User: The target is an addiction module toxin of the RelE/StbE family, from Desulfuromonadia: MRVEWTTGAQRNLDSIERYIARDNPTAAAKTVLKIVKRTFSQLSTQPSSGKPGRIDGTRELIFTEFPYIVIYTVRQDAVFILRVFHTSQCLENLPEQ
The starting binder is an antibody Fv: VH: EVQLVQSGAEVKKPGASVKVSCKASGYIDALDFEYWVRQAPGQGLEWIGEIDLGDGEKNFNEKFKSRATLTVDTSTSTAYLELSSLRSEDTAVYYCARVLLEFYWGQGTLVTVSS VL: DIQMTQSPSSLSASVGDRVTITCKASQNLINLVAWFQQKPGKAPKGLIRSASTLLSGVPSRFSGSGSGTDFTLTISSLQPEDFATYYCQQYIAFPLTFGQGTKVEIK

Computed backbone of the complex, before any changes:
Amino acid sequence: MRVEWTTGAQRNLDSIERYIARDNPTAAAKTVLKIVKRTFSQLSTQPSSGKPGRIDGTRELIFTEFPYIVIYTVRQDAVFILRVFHTSQCLENLPEQ
Amino acid sequence: EVQLVQSGAEVKKPGASVKVSCKASGYIDALDFEYWVRQAPGQGLEWIGEIDLGDGEKNFNEKFKSRATLTVDTSTSTAYLELSSLRSEDTAVYYCARVLLEFYWGQGTLVTVSS
Amino acid sequence: DIQMTQSPSSLSASVGDRVTITCKASQNLINLVAWFQQKPGKAPKGLIRSASTLLSGVPSRFSGSGSGTDFTLTISSLQPEDFATYYCQQYIAFPLTFGQGTKVEIK
Repeated sequence: MRVEWTTGAQRNLDSIERYIARDNPTAAAKTVLKIVKRTFSQLSTQPSSGKPGRIDGTRELIFTEFPYIVIYTVRQDAVFILRVFHTSQCLENLPEQ
Repeated sequence: EVQLVQSGAEVKKPGASVKVSCKASGYIDALDFEYWVRQAPGQGLEWIGEIDLGDGEKNFNEKFKSRATLTVDTSTSTAYLELSSLRSEDTAVYYCARVLLEFYWGQGTLVTVSS
Repeated sequence: DIQMTQSPSSLSASVGDRVTITCKASQNLINLVAWFQQKPGKAPKGLIRSASTLLSGVPSRFSGSGSGTDFTLTISSLQPEDFATYYCQQYIAFPLTFGQGTKVEIK
């Protein structure tokens, strides 16, 4: 199944990378790359593997190896990655921006 | 700076195995990936697989998964590709690379498979 | 597998020309594209990561751009040492895949 990364998700990945890179540029690049590769691998083959999301019509993919959650939806024949947040950020309602 | 030095050229018969080494020197980042890529004569580049040097996770191109083994000996800073059940189509230059923020490539190892 | 399609397959240009090579992906890559230069008989050399980030030691005449599915490598003023084959590579999904290459010849 095709995986599409929305502008919002791409902005989230940029923010994550910049935040980590202040202290460790190598760790920043690796973290973002692992999030993307794991998300692609998991959801392209098992689009229903995330749990039902806090927002109607979304699902959440949770990683055990890093504190990030991927918010996504499945529409037609594609997975749409909507947001990527640190687990502490997902305790609140998602911003529309 | 990282330098990658690969083992010398190999000539093999069909059905044999080959083991190519890739020794790293200089600064070594434990978070890099170790790629293996090959290039058949006159052809483009083909990714064989990789090792995540941070956690040991391996990923392979399915084309090679049943025949390729990737290992790292951290005590000698040397990575290995072993390819079994060789065929004439496996004749290629085999490259190692270390990648994340920079891309460092070995000089290549020619493996010739002929009867 | 994600297909990477380069254009053109080859080109000839003069020293000082602006050269543009494009790479189109069959799926959204975000910006997880690298560009490589390879001279005959030599290992590939990295130029660009993350679509637009220049690697250490790469001359500033090289630049990369694009996102999603369409990516471009530009050489702003071609030099004699830029005669080579150029490859794009996606690294978002396994198996990692390369474009078929673009051969640049200098007149």
Where do they meet?

Expert: Mainly along a helical stretch of the target from Thr26 to Ser41. The heavy chain (HC) covers Thr26 and Ala29 and sets acidic side chains against Lys30, Lys34, Lys37 and Arg38. The light chain (LC) covers the target's hydrophobic Leu33, Val36 and Phe40, and reaches Trp5 on a strand. Numbering runs sequentially along each chain, without an antibody scheme. All structures and outcomes here are computed predictions, not measurements.

User: What does LC V33L do to the starting design?

Expert: The modelled interface is essentially unchanged. This CDR-L1 position makes no lasting contact with the target as either valine or leucine, so the extra carbon has no obvious way to help. The starting design remains the running best.

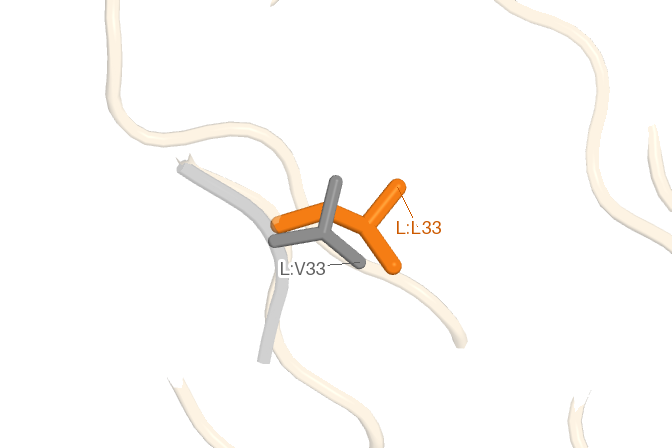
LC V33L, with no target residue near enough to draw; close-ups show old side chains in gray, new ones in orange and target residues in blue. Here and below, any dashes link polar atoms that lie close in one sampled model; the discussion ignores those that don't recur across predictions.

User: And LC F94T?

Expert: The modelled interface holds about level. In CDR-L3, Phe94 lies against the target's Lys37, a contact the shorter threonine gives up. HC Leu31 also stops resting on the target's Lys30. Both contacts seem dispensable here, but nothing is gained and Phe94 stays.

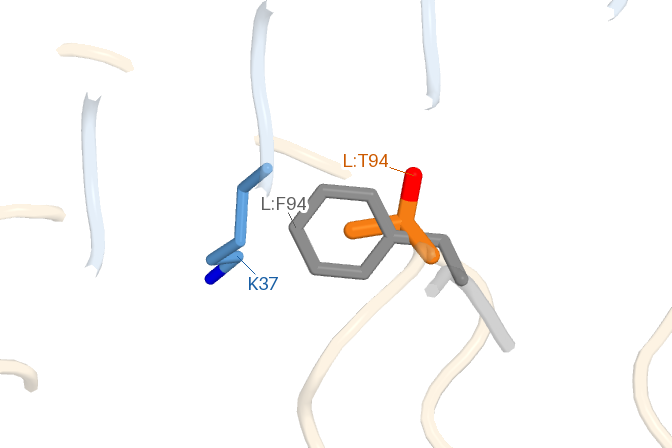
LC F94T beside the target's Lys37.

User: What happens with HC D55Y?

Expert: The modelled interface deteriorates sharply. Asp55, in CDR-H2, forms salt bridges with the target's Lys34 and Arg38, and with tyrosine the Fv can no longer be placed reliably. A bulky neutral ring probably cannot stand in for a carboxylate between these positive charges. Asp55 is kept.

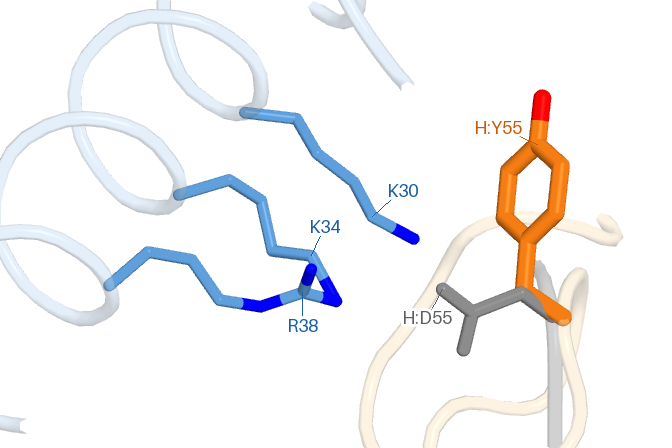
HC D55Y laid onto the earlier design's pose, with the target's Lys30, Lys34 and Arg38.

User: How about HC L100Q + HC L101D + LC I30V?

Expert: This brings a large deterioration of the modelled interface, and the binding arrangement becomes uncertain. In CDR-H3, Leu100 normally covers the target's Thr26, Ala29 and Lys30, while Leu101 touches Pro25 and Thr26. In CDR-L1, Ile30 fits against the target's Trp5, Gln10 and Val36. Making the leucines polar and shortening the isoleucine plausibly costs hydrophobic contact, though the blame cannot be divided. None is retained.

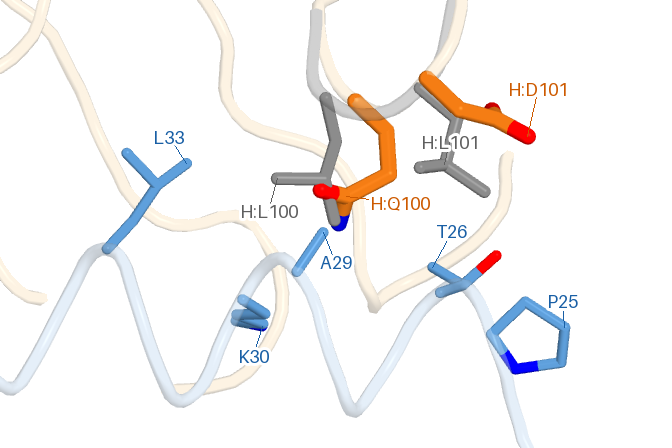
HC L100Q + HC L101D near the target's Pro25, Thr26, Ala29, Lys30 and Leu33.

User: What about HC L101I?

Expert: The modelled interface deteriorates. Isoleucine still meets the target's Thr26 but loses Pro25. It is as hydrophobic as leucine and merely branches closer to the backbone, which suggests that shape matters at this CDR-H3 position. Leucine stays.

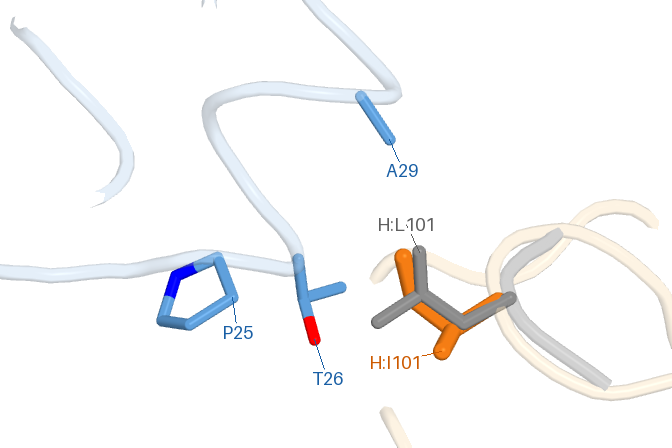
HC L101I with the target's Pro25, Thr26 and Ala29.

User: How does LC A93H fare?

Expert: With histidine the modelled interface deteriorates. The methyl group of Ala93, in CDR-L3, sits against the target's Phe40, whereas the variant has no dependable placement. The likely explanation is too little room for a ring beside Phe40. The replacement is dropped.

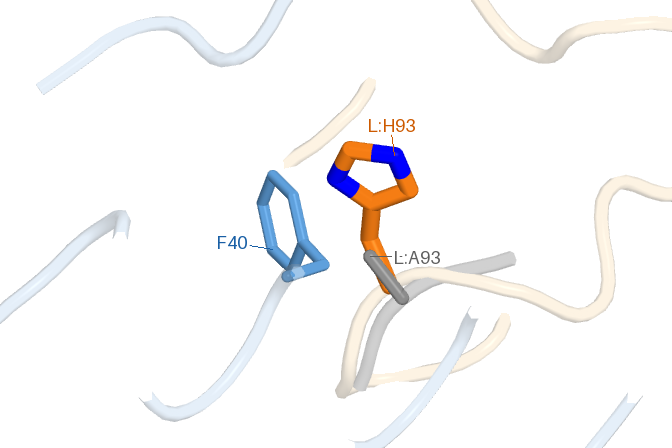
LC A93H next to the target's Phe40.

User: And HC D29F + LC F94T?

Expert: Together they make the modelled interface deteriorate. Asp29, in CDR-H1, touches and hydrogen bonds to the target's Thr26, and LC Phe94 lies along its Lys37. The variant's own contacts are too uncertain to read. Since F94T alone is neutral, suspicion falls on the large nonpolar ring at HC position 29, though an effect of the pairing is possible. The starting design still stands.

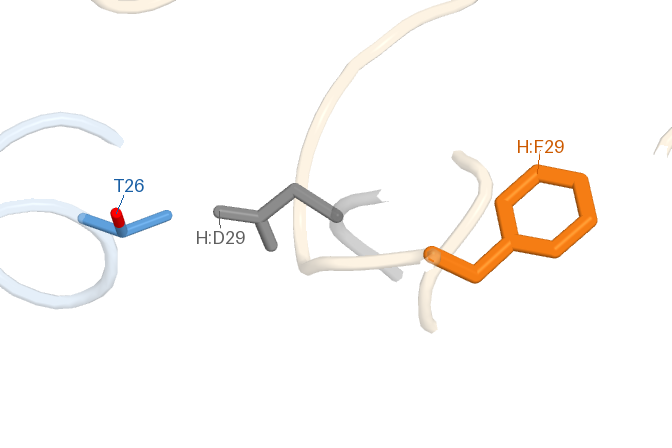
HC D29F beside the target's Thr26.

User: What comes of HC D52A + HC G54R + LC L32Y?

Expert: The modelled interface deteriorates severely, leaving no trustworthy arrangement. In CDR-H2, alanine removes the carboxylate that pairs Asp52 with the target's Lys30 and Lys34, and arginine adds positive charge where Gly54 only grazes Lys30. In CDR-L1, tyrosine enlarges a leucine that nestles against the target's Leu33 and Val36. Lost attraction, repulsion and crowding could all contribute, and the set is discarded.

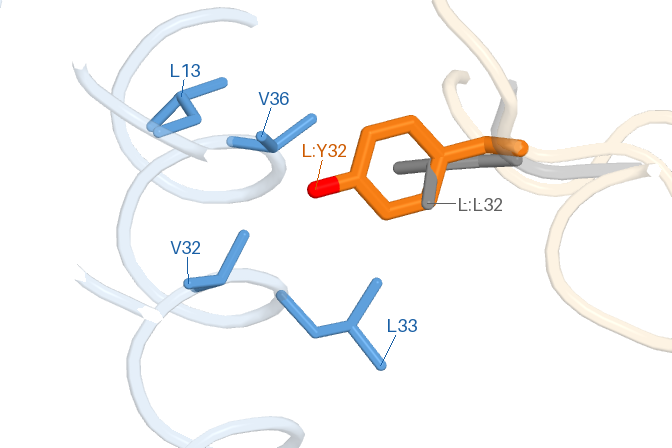
LC L32Y among the target's Leu13, Val32, Leu33 and Val36.

User: What about HC D29S + HC D52S?

Expert: The modelled interface deteriorates steeply, and where the Fv sits is unclear. Serine can hydrogen bond, but it lacks the charge of Asp29, by the target's Thr26, and of Asp52, by its Lys30 and Lys34. Losing negative charge opposite a basic surface is a plausible cause, although this variant cannot separate the positions. Both aspartates remain.

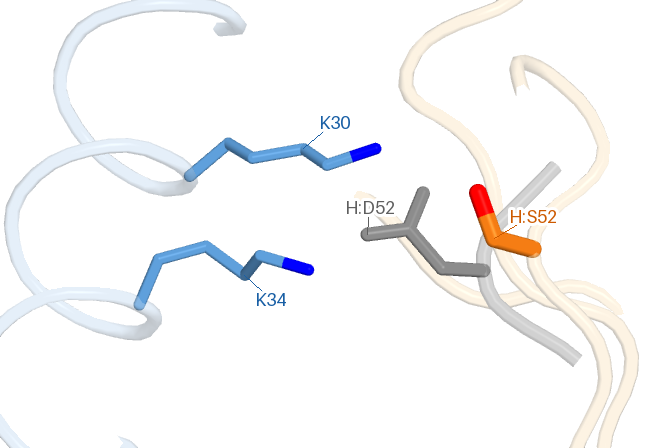
HC D52S laid onto the earlier design's pose, with the target's Lys30 and Lys34.

User: And HC G54N?

Expert: There is no appreciable change in the modelled interface. Like glycine, asparagine only brushes the target's Lys30. This spot in CDR-H2 apparently accepts a modest neutral side chain, but the amide finds no partner and is not adopted.

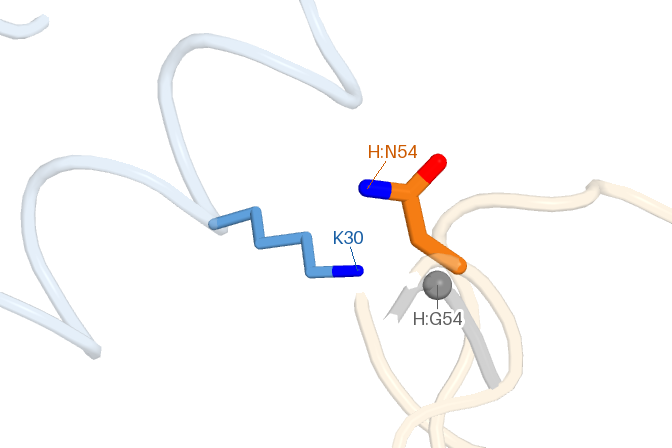
HC G54N near the target's Lys30.

User: What does LC A93G do?

Expert: The modelled interface improves. Without the methyl group, position 93 hardly reaches the target's Phe40, and LC Gln27 comes to rest on that ring. Meanwhile HC Asp29 loses its hydrogen bond to the target's Thr26, and HC Leu31 its packing against Lys30. The extra room may let the Fv settle differently, though this exchange of contacts does not clearly explain the gain. This variant becomes the running best.

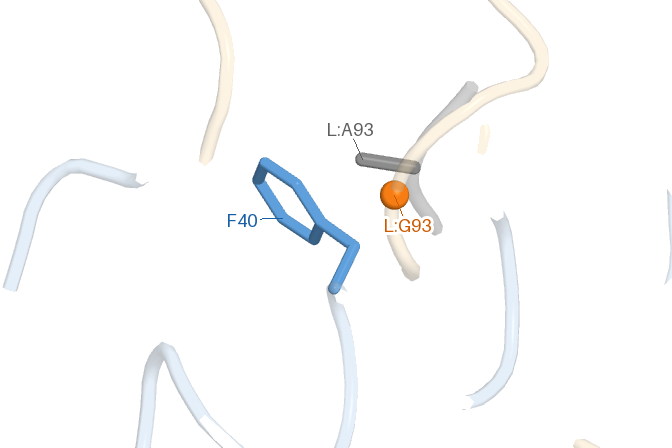
LC A93G next to the target's Phe40.

User: On that background, how does HC D52N fare?

Expert: The modelled interface deteriorates drastically. The aspartate's salt bridges to the target's Lys30 and Lys34 give way to a complex with no settled arrangement. Asparagine is nearly the same size and shape, so this lone replacement points to the negative charge as what matters. That also fits the earlier variants with alanine or serine here. Asp52 stays.

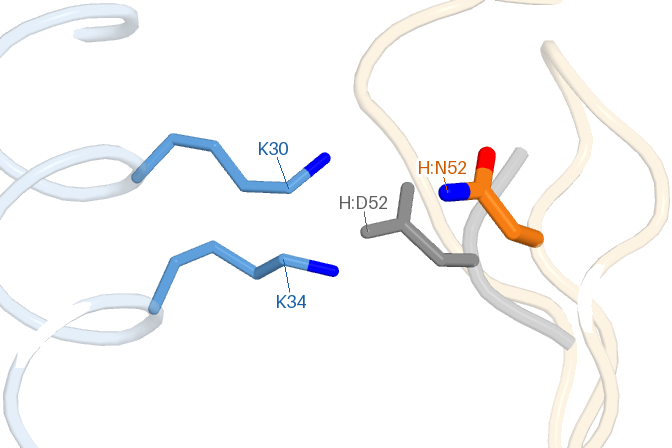
HC D52N laid onto the earlier design's pose, with the target's Lys30 and Lys34.

User: What about HC F33M + LC Y91L + LC G93M?

Expert: The result is a large deterioration of the modelled interface, with no reliable docking. In the running best, HC Phe33 in CDR-H1 lies across the target's Lys30, Leu33 and Lys34, and LC Tyr91 in CDR-L3 also meets Leu33. The variant strips away both rings and puts a long side chain where glycine skims the target's Phe40. Poorer coverage or crowding could be responsible, and none of the replacements is kept.

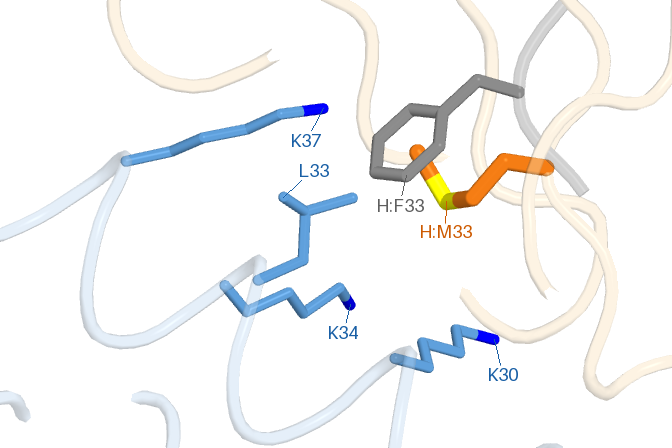
HC F33M with the target's Lys30, Leu33, Lys34 and Lys37.

User: And LC L29V?

Expert: Valine improves the modelled interface. Neither residue makes a persistent contact with the target, so the contacts do not explain it. An indirect effect on the shape of CDR-L1 is conceivable. Val29 joins Gly93 in the running best.

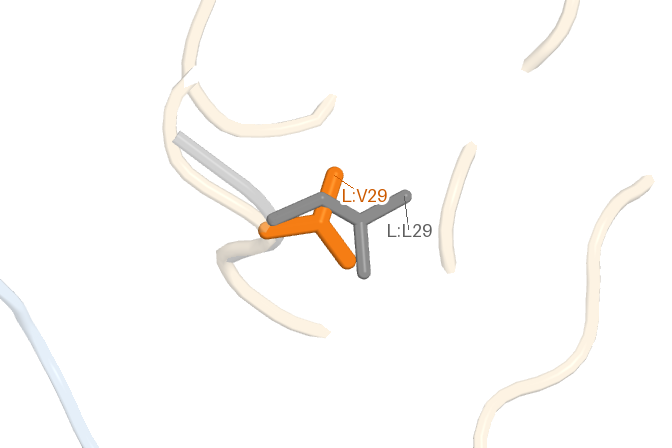
LC L29V, with no target residue near enough to draw.

User: What happens with LC L32G?

Expert: The modelled interface deteriorates. Leu32 fills the space against the target's Leu33 and Val36, and glycine reaches neither. A hydrogen bond that LC Asn28 makes to the target's Glu4 in the running best also disappears. The leucine probably both covers the hydrophobic patch and steadies CDR-L1, and it is retained.

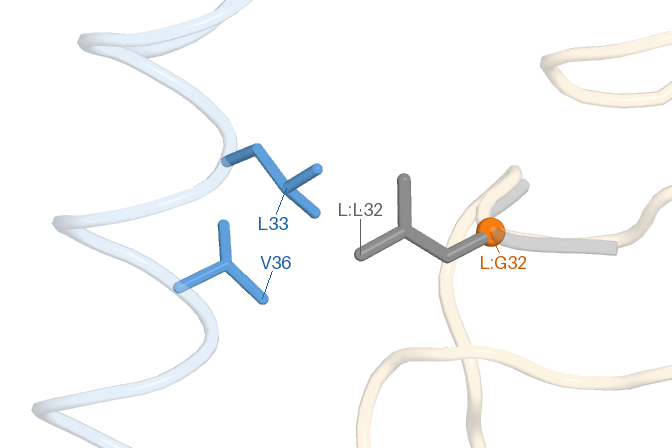
LC L32G with the target's Leu33 and Val36.

User: How about HC D32E + HC G54S?

Expert: With this pair the modelled interface improves. Ser54 hydrogen bonds to the target's Lys30, which glycine only grazes, while position 32 in CDR-H1 stays at the fringe of that lysine as either acid. A short hydroxyl may reach a partner that the asparagine misses, but neither replacement appears alone, so the credit stays with the pair. Both enter the running best.

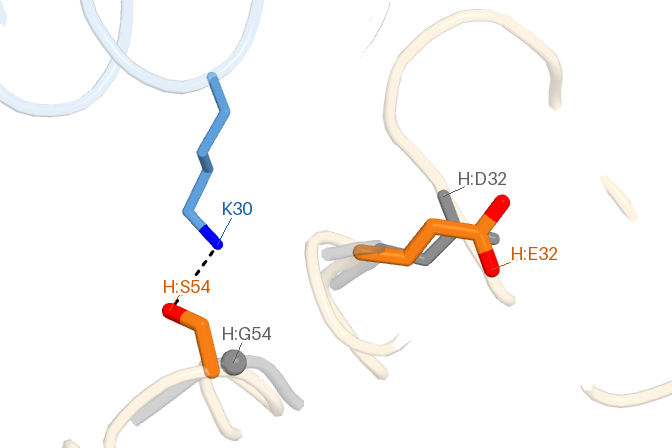
HC D32E + HC G54S around the target's Lys30.

User: And HC L100A + LC I30L?

Expert: The modelled interface deteriorates heavily, and the Fv's position becomes doubtful. Alanine shortens the HC leucine that now covers the target's Ala29 and Lys30. Leucine shifts the branch point of the LC isoleucine that fits against the target's Trp5, Gln10 and Val36. Either could spoil a close fit, and the running best is unchanged.

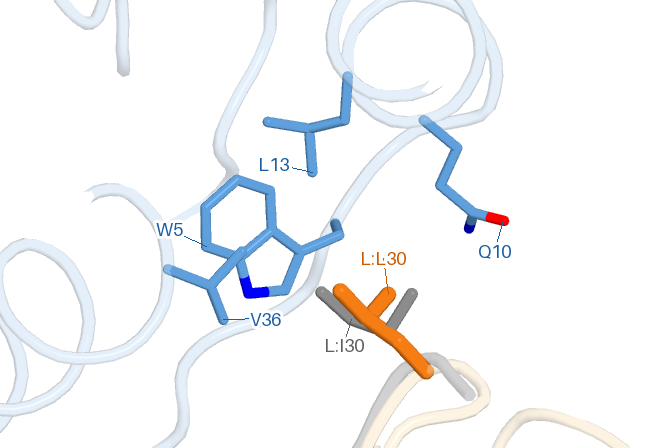
LC I30L among the target's Trp5, Gln10, Leu13 and Val36.

User: What does HC F33Y + LC G93A + LC L96H do?

Expert: The modelled interface improves. HC Tyr33 keeps a ring against the target's Lys30 and Leu33 and trades Lys34 for Lys37. In CDR-L3, His96 hydrogen bonds to that same Lys37, where leucine has no stable contact. The restored LC Ala93 meets the target's Phe40 as LC Gln27 leaves it, and LC Phe94 gains the target's Ser41. Better engagement of Lys37 is a reasonable inference, but no single replacement can be credited. All three are carried forward.

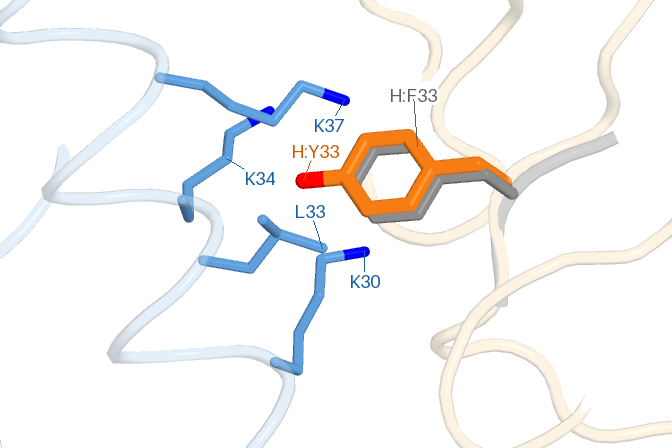
HC F33Y with the target's Lys30, Leu33, Lys34 and Lys37.

User: Which design is best overall?

Expert: That last variant, whose modelled interface is greatly improved over the start and is predicted with confidence. Its net changes are HC D32E + HC F33Y + HC G54S + LC L29V + LC L96H, with LC position 93 back at alanine.
Its sequence is: VH: EVQLVQSGAEVKKPGASVKVSCKASGYIDALEYEYWVRQAPGQGLEWIGEIDLSDGEKNFNEKFKSRATLTVDTSTSTAYLELSSLRSEDTAVYYCARVLLEFYWGQGTLVTVSS VL: DIQMTQSPSSLSASVGDRVTITCKASQNVINLVAWFQQKPGKAPKGLIRSASTLLSGVPSRFSGSGSGTDFTLTISSLQPEDFATYYCQQYIAFPHTFGQGTKVEIK

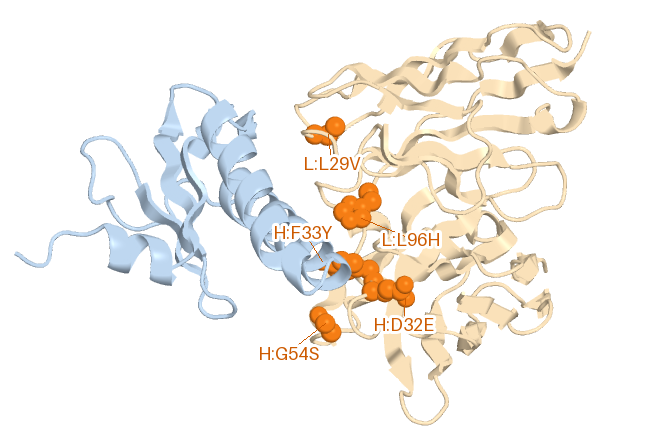
The whole final complex, with the target in pale blue, the binder in pale orange and side chains that differ from the start as orange spheres.

User: So what does this target want from a binder?

Expert: The predictions favor acidic side chains facing its basic helix. HC Asp52 and Asp55 have the clearest support, while HC Glu57 also pairs with the target's Lys34 and Arg38, and HC Glu50 with Lys37. The best design adds neutral hydrogen bonding partners, HC Ser54 for the target's Lys30 and LC His96 for Lys37, though each arrives with other replacements.

Beside these charges, the predictions favor closely fitted hydrophobic groups. LC Leu32 covers the target's Leu33 and Val36, with aromatic rings at HC 33 and LC 91 also on Leu33. LC Ile30 and Ile92 meet the target's Trp5 and Val36, and HC Leu31, Leu100 and Leu101 cover its helix from Thr26 to Lys30. LC 93, next to the target's Phe40, does best as glycine or alanine, and valine is preferred to leucine at LC 29.

The changes to avoid, by these predictions, are removing the charge at HC 52 or 55, putting bulk at LC 93, stripping the side chain from LC 32, and swapping HC Leu101 even for isoleucine.